The target is the type II nicking enzyme V.NaeI (vsr) from Lentzea aerocolonigenes.

Target sequence: MSDKSSRAAARARAHASGTYPAPLNAGRSRNMQANRRSGTKPEAALRSALFKLGYRYRKDFLLRLGDGVKVKPDIVFTARKVAVFIDGCFWHVCPDHGRQPTTNEWYWSPKLRRNVERDRTVNQSLTNAGWRVLRVWEHEELQDAVAAVVDTLHHLEHGFDTSAED

Starting nanobody, numbered sequentially: DVQLVESGGGLVQAGGSLRLSCAASGFTFSEYYMYWGRQAPGKGREWVSDISGSGGDTYYASSVKGRFTISRDNAKNTLYLQMNNLKPEDTALYYCAKDVHYDSSGYEDYWGQGTQVTVSS

Structure prediction before any mutation:
């Protein structure tokens, strides 16, 4: 069966139910947790590495910003006001792996653009509220991501610290 | 349950105007991008326009830019599409849709049954 035929059937079912395009079948049903940000492989690895280094943070912590924006960063350091996001390359259109879809582009191209626009709005709202925002791509090496988080936290604590020792 | 009910379609002469409405319920309307799509007979679906939850950001397909205006009234949970200078190629079933946030649920966009717009030459 061609991919176009399968997608046409999915569109028909979504239209009949008032949902389009149709969700992934069994994955959709089993994956009600897909709306939760915790438990994905990249974020679980980063969280575990930071925890092992002695850092403590919140996950799935809802931030309510003064302009009506609500967001749940993947990792939140509440006392230091640092919000960390781990961005999927497809959903957030990373420079290295982001691709314009060739199937159902009428649906996916605007959706991916809206995701990028929302990222920008969230970053601005957090920054305006005094938060430091760190975004890390899912394709980055774990130790580079850990170093970026640690560096961000240390810059906040040591303002004038230029030490390169240790 | 999410419900999206479009209205305002009809038959109009080329050069005319129509205003489409979409009544939304079952979710916090102001938190979501909303969009209009259309499908002409014998053609694939086309994205037309979208608008951010606050109404502050709007986007249009090149084929309708300058002629169509998307808007929303968050107090009435209603999405609008003002269509001016209508052309026969605008003839299509128009449907509104709720965008689902980007993280893990991009397959959950929901859209209505649509309202027919027919533009005679």
């Amino acid at each position: 069966m061609s991919d176009k035929s399968s997608r046409a059937a999915a569109r028909a079912r979504a239209h009949a139910s008032g949902t389009y395009p149709a969700p992934l079948n069994a994955g959709r049903s089993r994956n009600m947790q897909a709306n939760r940000r915790s438990g994905t492989k990249p974020e679980a690895a980063l969280r575990s590495a930071l925890f092992k280094l002695g850092y403590r943070y919140r996950k799935d912590f809802l931030l309510r910003l003064g302009d009506g924006v609500k967001v749940k960063p993947d990792i939140v350091f509440t006392a230091r006001k640092v919000a960390v996001f781990i961005d999927g390359c497809f959903w957030h259109v990373c420079p290295d792996h982001g691709r314009q879809p060739t199937t159902n582009e009428w649906y996916w191209s605007p959706k991916l653009r809206r995701n990028v626009e929302r990222d920008r709005t969230v970053n601005q709202s957090l920054t305006n509220a005094g938060w430091r925002v760190l975004r890390v791509w899912e394709h980055e090496e774990l130790q580079d991501a850990v170093a970026a988080v640690v560096d961000t936290l240390h810059h906040l604590e040591h303002g004038f610290d230029t030490s390169a020792e240790d | 349950d999410v419900q999206l009910v479009e209205s305002g379609g009809g038959l109009v002469q080329a050069g005319g105007s129509l205003r489409l409405s979409c009544a939304a319920s079952g979710f916090t309307f102001s938190e979501y991008y909303m969009y209009w799509g259309r499908q002409a007979p014998g053609k694939g679906r086309e994205w037309v326009s979208d608008i951010s939850g606050s109404g502050g950001d709007t986007y249009y397909a090149s084929s309708v830019k300058g002629r169509f205006t998307i808007s929303r009234d968050n107090a009435k949970n209603t999405l609008y599409l003002q269509m001016n200078n209508l052309k026969p190629e605008d003839t299509a079933l128009y449907y509104c849709a709720k965008d689902v946030h980007y993280d893990s649920s991009g397959y959950e966009d929901y859209w209505g049954q649509g309202t027919q717009v027919t533009v005679s030459s």

Every structure and binding effect described here is computed, not measured.

## Step 1

The binder receives E31R, Y59N, S104Q and E108W. In CDR1, E31 forms a salt bridge with target K70; in CDR2, Y59 lies against target R113 and hydrogen-bonds to E117. In CDR3, S104 grazes target R36 and E108 has no steady partner.

Computed binding goes down sharply, and the starting design stays the reference. No reliable pose emerges. Placing arginine beside a lysine and removing the tyrosine ring may both contribute.

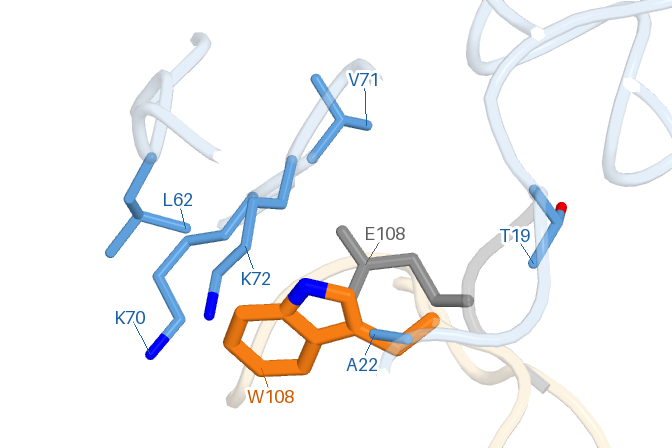
E108W near target T19, K70 and K72, with the old binder overlaid on the new pose (old side chain gray, new orange, target blue). Here and below, any dashes link polar atoms that lie close in one sampled model; the text follows the consensus of the predictions, so the two can differ.

## Step 2

D57S replaces an unengaged CDR2 residue, and H101F a CDR3 histidine resting on target R118.

The pair is predicted to be neutral and is dropped. F101 meets target N115 and R118 in a shifted pose, so one ring apparently substitutes for another.

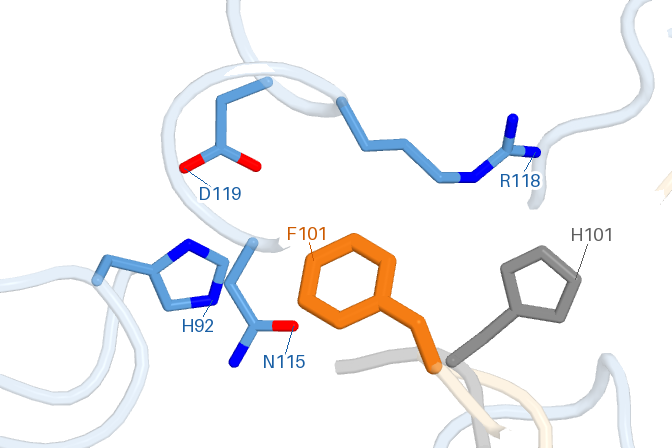
H101F with target H92, N115, R118 and D119.

## Step 3

S54R (CDR2), D57S and A97V (CDR3) alter residues without steady contacts. V100T changes one whose backbone bonds to target K111, and H101Y the ring on target R118.

Computed binding goes up slightly, making this the reference. The pose shifts, R54 bonds to the backbone of target D67, and T100 and Y101 keep their predecessors' contacts. No single replacement can be credited.

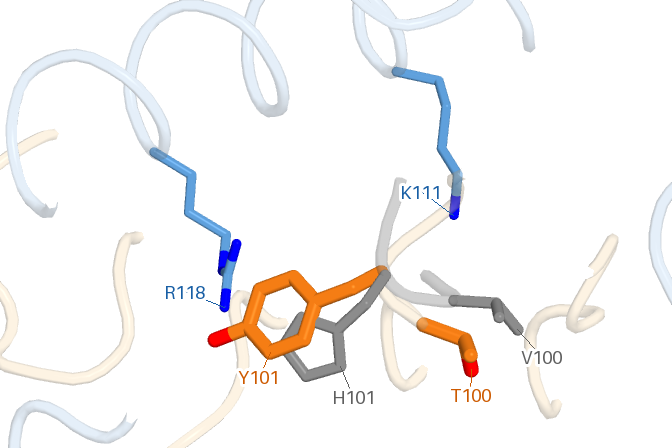
H101Y and V100T with target K111 and R118.

## Step 4

R54Y removes the arginine bonded to target D67, while Y110S changes an unengaged CDR3 residue.

Both together are predicted to be tolerated, without displacing the reference. Y54 only brushes target D67 and G68, suggesting that the lost bond matters little.

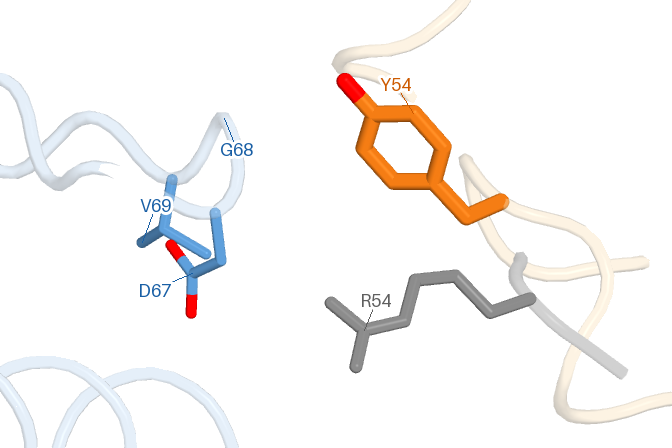
R54Y beside target D67, G68 and V69.

## Step 5

R54W replaces the same arginine, and Y102M a CDR3 ring lying against target W91.

Computed binding hardly moves, and the reference stands. W54 reaches target T121 and M102 skims R118. In the shifted pose, new hydrogen bonds, including binder S57 to target E117, may offset the losses.

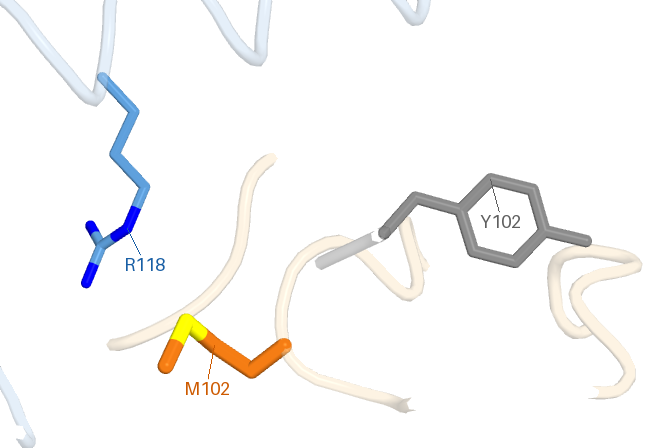
Y102M near target R118, with the old binder overlaid on the new pose.

## Step 6

G53Y and R54S in CDR2 accompany Y107E and E108F in CDR3. Binder G53 and E108 lack steady partners, R54 bonds to target D67, and binder Y107 grazes target Y20.

The set is predicted to be beneficial and becomes the reference. Y53 settles against target G68, V69 and R118, and F108 against target Y20. The pose shifts, adding salt bridges from binder E31 to target R64 and binder D99 to target R118. Added aromatic surface and charge pairing plausibly share the credit.

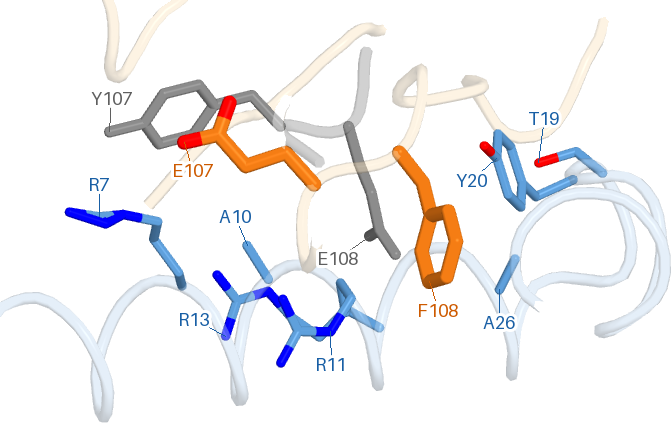
E108F and Y107E near target R11, T19 and Y20.

## Step 7

Y102R alone replaces a tyrosine now in only faint contact with target W91, H92 and N115.

It is predicted to be slightly advantageous and is carried forward. With the pose shifted, R102 forms salt bridges with target D74 and D87, lies against F85 and bonds to the I86 backbone. Repulsion from nearby target R135 may limit the gain.

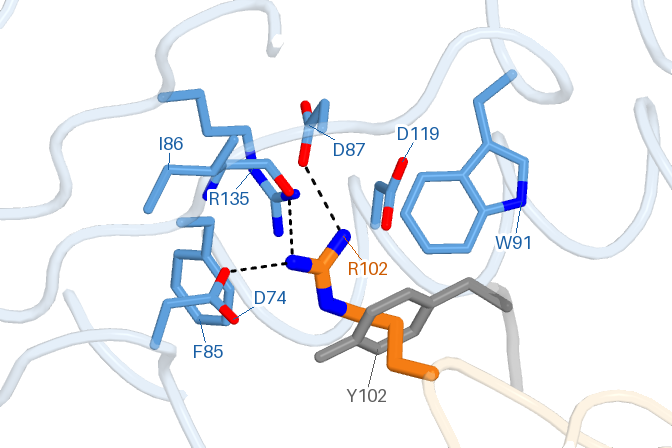
Y102R among target D74, F85, D87 and R135, with the old binder overlaid on the new pose.

## Step 8

R102Y replaces the arginine paired with target D74 and D87. E107T changes a glutamate that skims the target's own Y107.

Computed binding stays level, so neither is kept. Y102 hydrogen-bonds to target W91 and rests on W91 and H92, perhaps compensating for the salt bridges. T107 finds no steady partner.

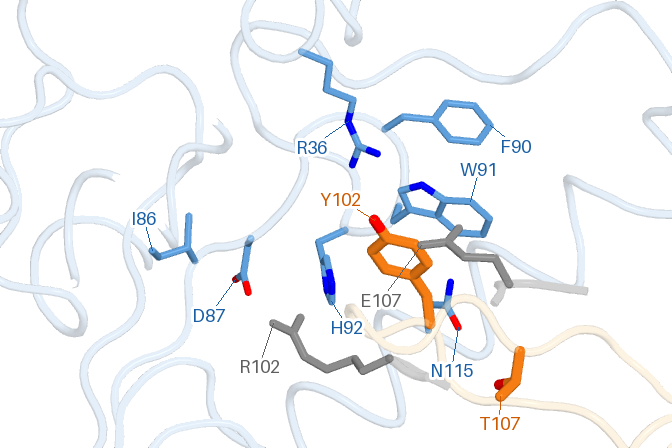
R102Y and E107T with target D87, W91 and H92.

## Step 9

R102Y again replaces the salt-bridging arginine, now with F108M and Y110V at binder positions that currently lack steady contacts.

The combination is predicted to be neutral, leaving the reference unchanged. Y102 returns to target W91 and H92, and M108 lies along target G18, T19 and Y20. The shifted pose seems to trade contacts evenly.

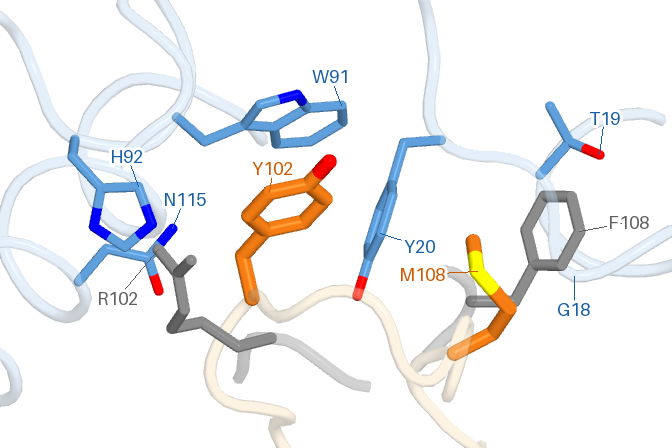
R102Y and F108M near target Y20, W91 and H92, with the old binder overlaid on the new pose.

## Step 10

E107Y and F108E restore two starting residues. Binder E107 grazes target Y107, and F108 is unengaged.

The reversal is predicted to be tolerated, with no gain, and is not adopted. Binder Y107 contacts target W91, H92, N115 and K111, while binder T100 loses a bond to K111. This hints that the gain in step 6 owes more to CDR2.

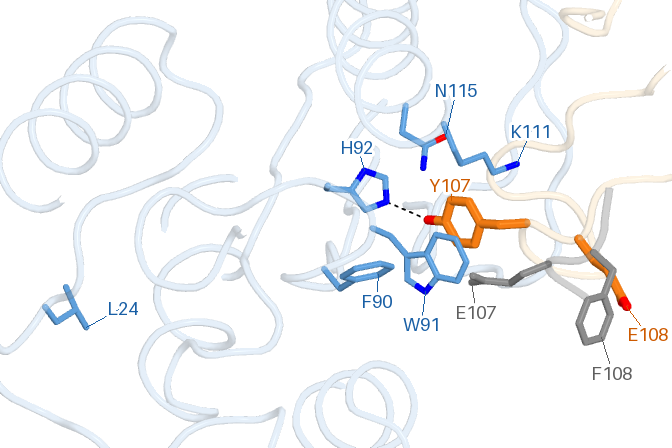
E107Y and F108E with target W91, H92, K111 and N115.

## Step 11

R102H replaces the arginine held by target D74 and D87, and Y110V an unengaged tyrosine.

Computed binding goes up, giving a new reference. H102 rests on and hydrogen-bonds to target W91, while its backbone bonds to H92 and N115. In the shifted pose, binder Y101 gains target V71, H92 and R135. The compact ring may seat the loop better, though V110, still without a partner, could contribute indirectly.

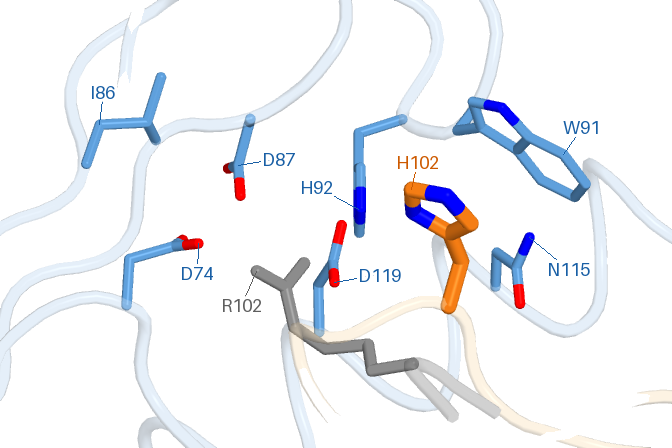
R102H with target W91, H92 and N115.

## Step 12

T100Y and D109Y replace two CDR3 partners of target K111. T100 hydrogen-bonds to it, and D109 forms a salt bridge with it while bonding to target Y107.

The pair is predicted to be severely damaging and is discarded. No dependable pose is found. Two bulky rings probably cannot reproduce the close polar network around the lysine.

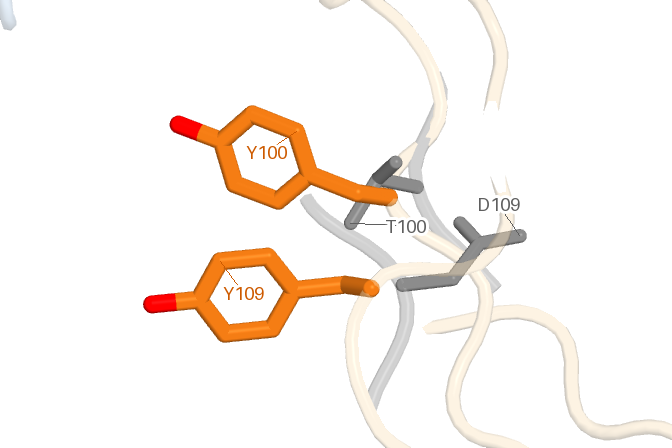
D109Y and T100Y, with the old binder overlaid on the new pose.

## Step 13

Y53W enlarges the ring lying on target G68, V69 and R118. F108L replaces the one now on target Y20.

Computed binding goes down, and the reference holds. W53 keeps those partners and adds target D67 and T121, while L108 still meets Y20. These contacts do not explain the decline, though the shifted pose pulls binder Y101 off target V71 and H92, which may matter.

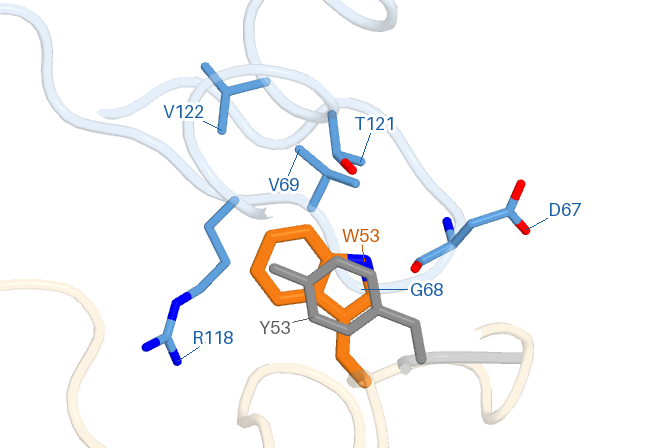
Y53W with target D67, G68, V69, R118 and T121.

## Step 14

The replacements are Y53N, Y59A and D109I. Binder Y53 covers target G68, V69 and R118; Y59 engages target R113 and E117; D109 holds target Y107 and K111.

This set is predicted to be strongly deleterious and is not kept. N53 has no steady contact, A59 only brushes the target, and I109 touches target W91 and K111 without pairing charges. The pose shifts, and binder E31 loses target R64. Lost ring packing and salt bridges likely act together.

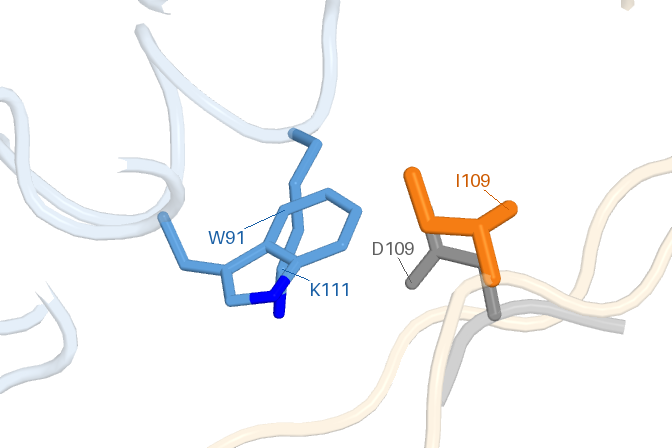
D109I near target W91 and K111, with the old binder overlaid on the new pose.

## The resulting design

The best design comes from step 11, with computed binding far above the start. It carries G53Y, D57S, A97V, V100T, H101Y, Y102H, Y107E, E108F and Y110V.

Final sequence: DVQLVESGGGLVQAGGSLRLSCAASGFTFSEYYMYWGRQAPGKGREWVSDISYSGGSTYYASSVKGRFTISRDNAKNTLYLQMNNLKPEDTALYYCVKDTYHDSSGEFDVWGQGTQVTVSS

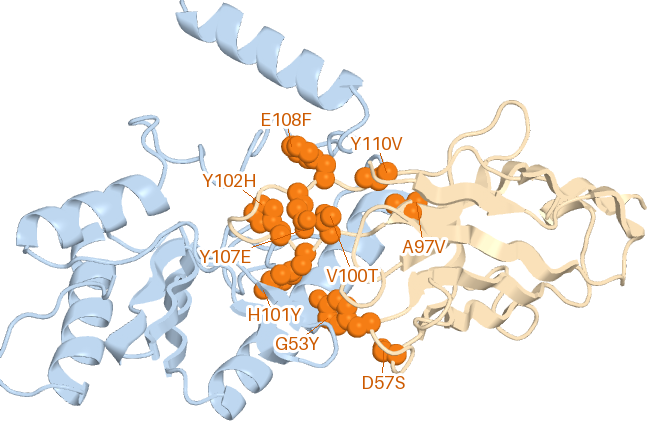
The final complex, with the target pale blue, the binder pale orange and side chains that differ from the start as orange spheres.

## What the predictions favor

The predictions favor acidic binder residues facing the target's basic ones: E31 at target R64, D50 at R113 and R114, D99 at K111, R114 and R118, and D109 at K111, assisted by a small polar T100. Around these, binder tyrosines 33, 53, 59 and 101 lie against target arginines, while framework R45, W47 and W111 cover target W106, Y107 and P110. Binder Y33, D50, D99 and the framework are never varied, so their roles rest on modelled contacts alone.

At binder position 102, the best design has a compact, hydrogen-bonding histidine beside target W91. Binder positions 54, 107 and 110 appear permissive. The changes to avoid, each seen only in combination, are reversing the charge at 31, removing the rings at 53 and 59, pairing tryptophan at 53 with leucine at 108, and putting bulky or nonpolar side chains in place of T100 and D109.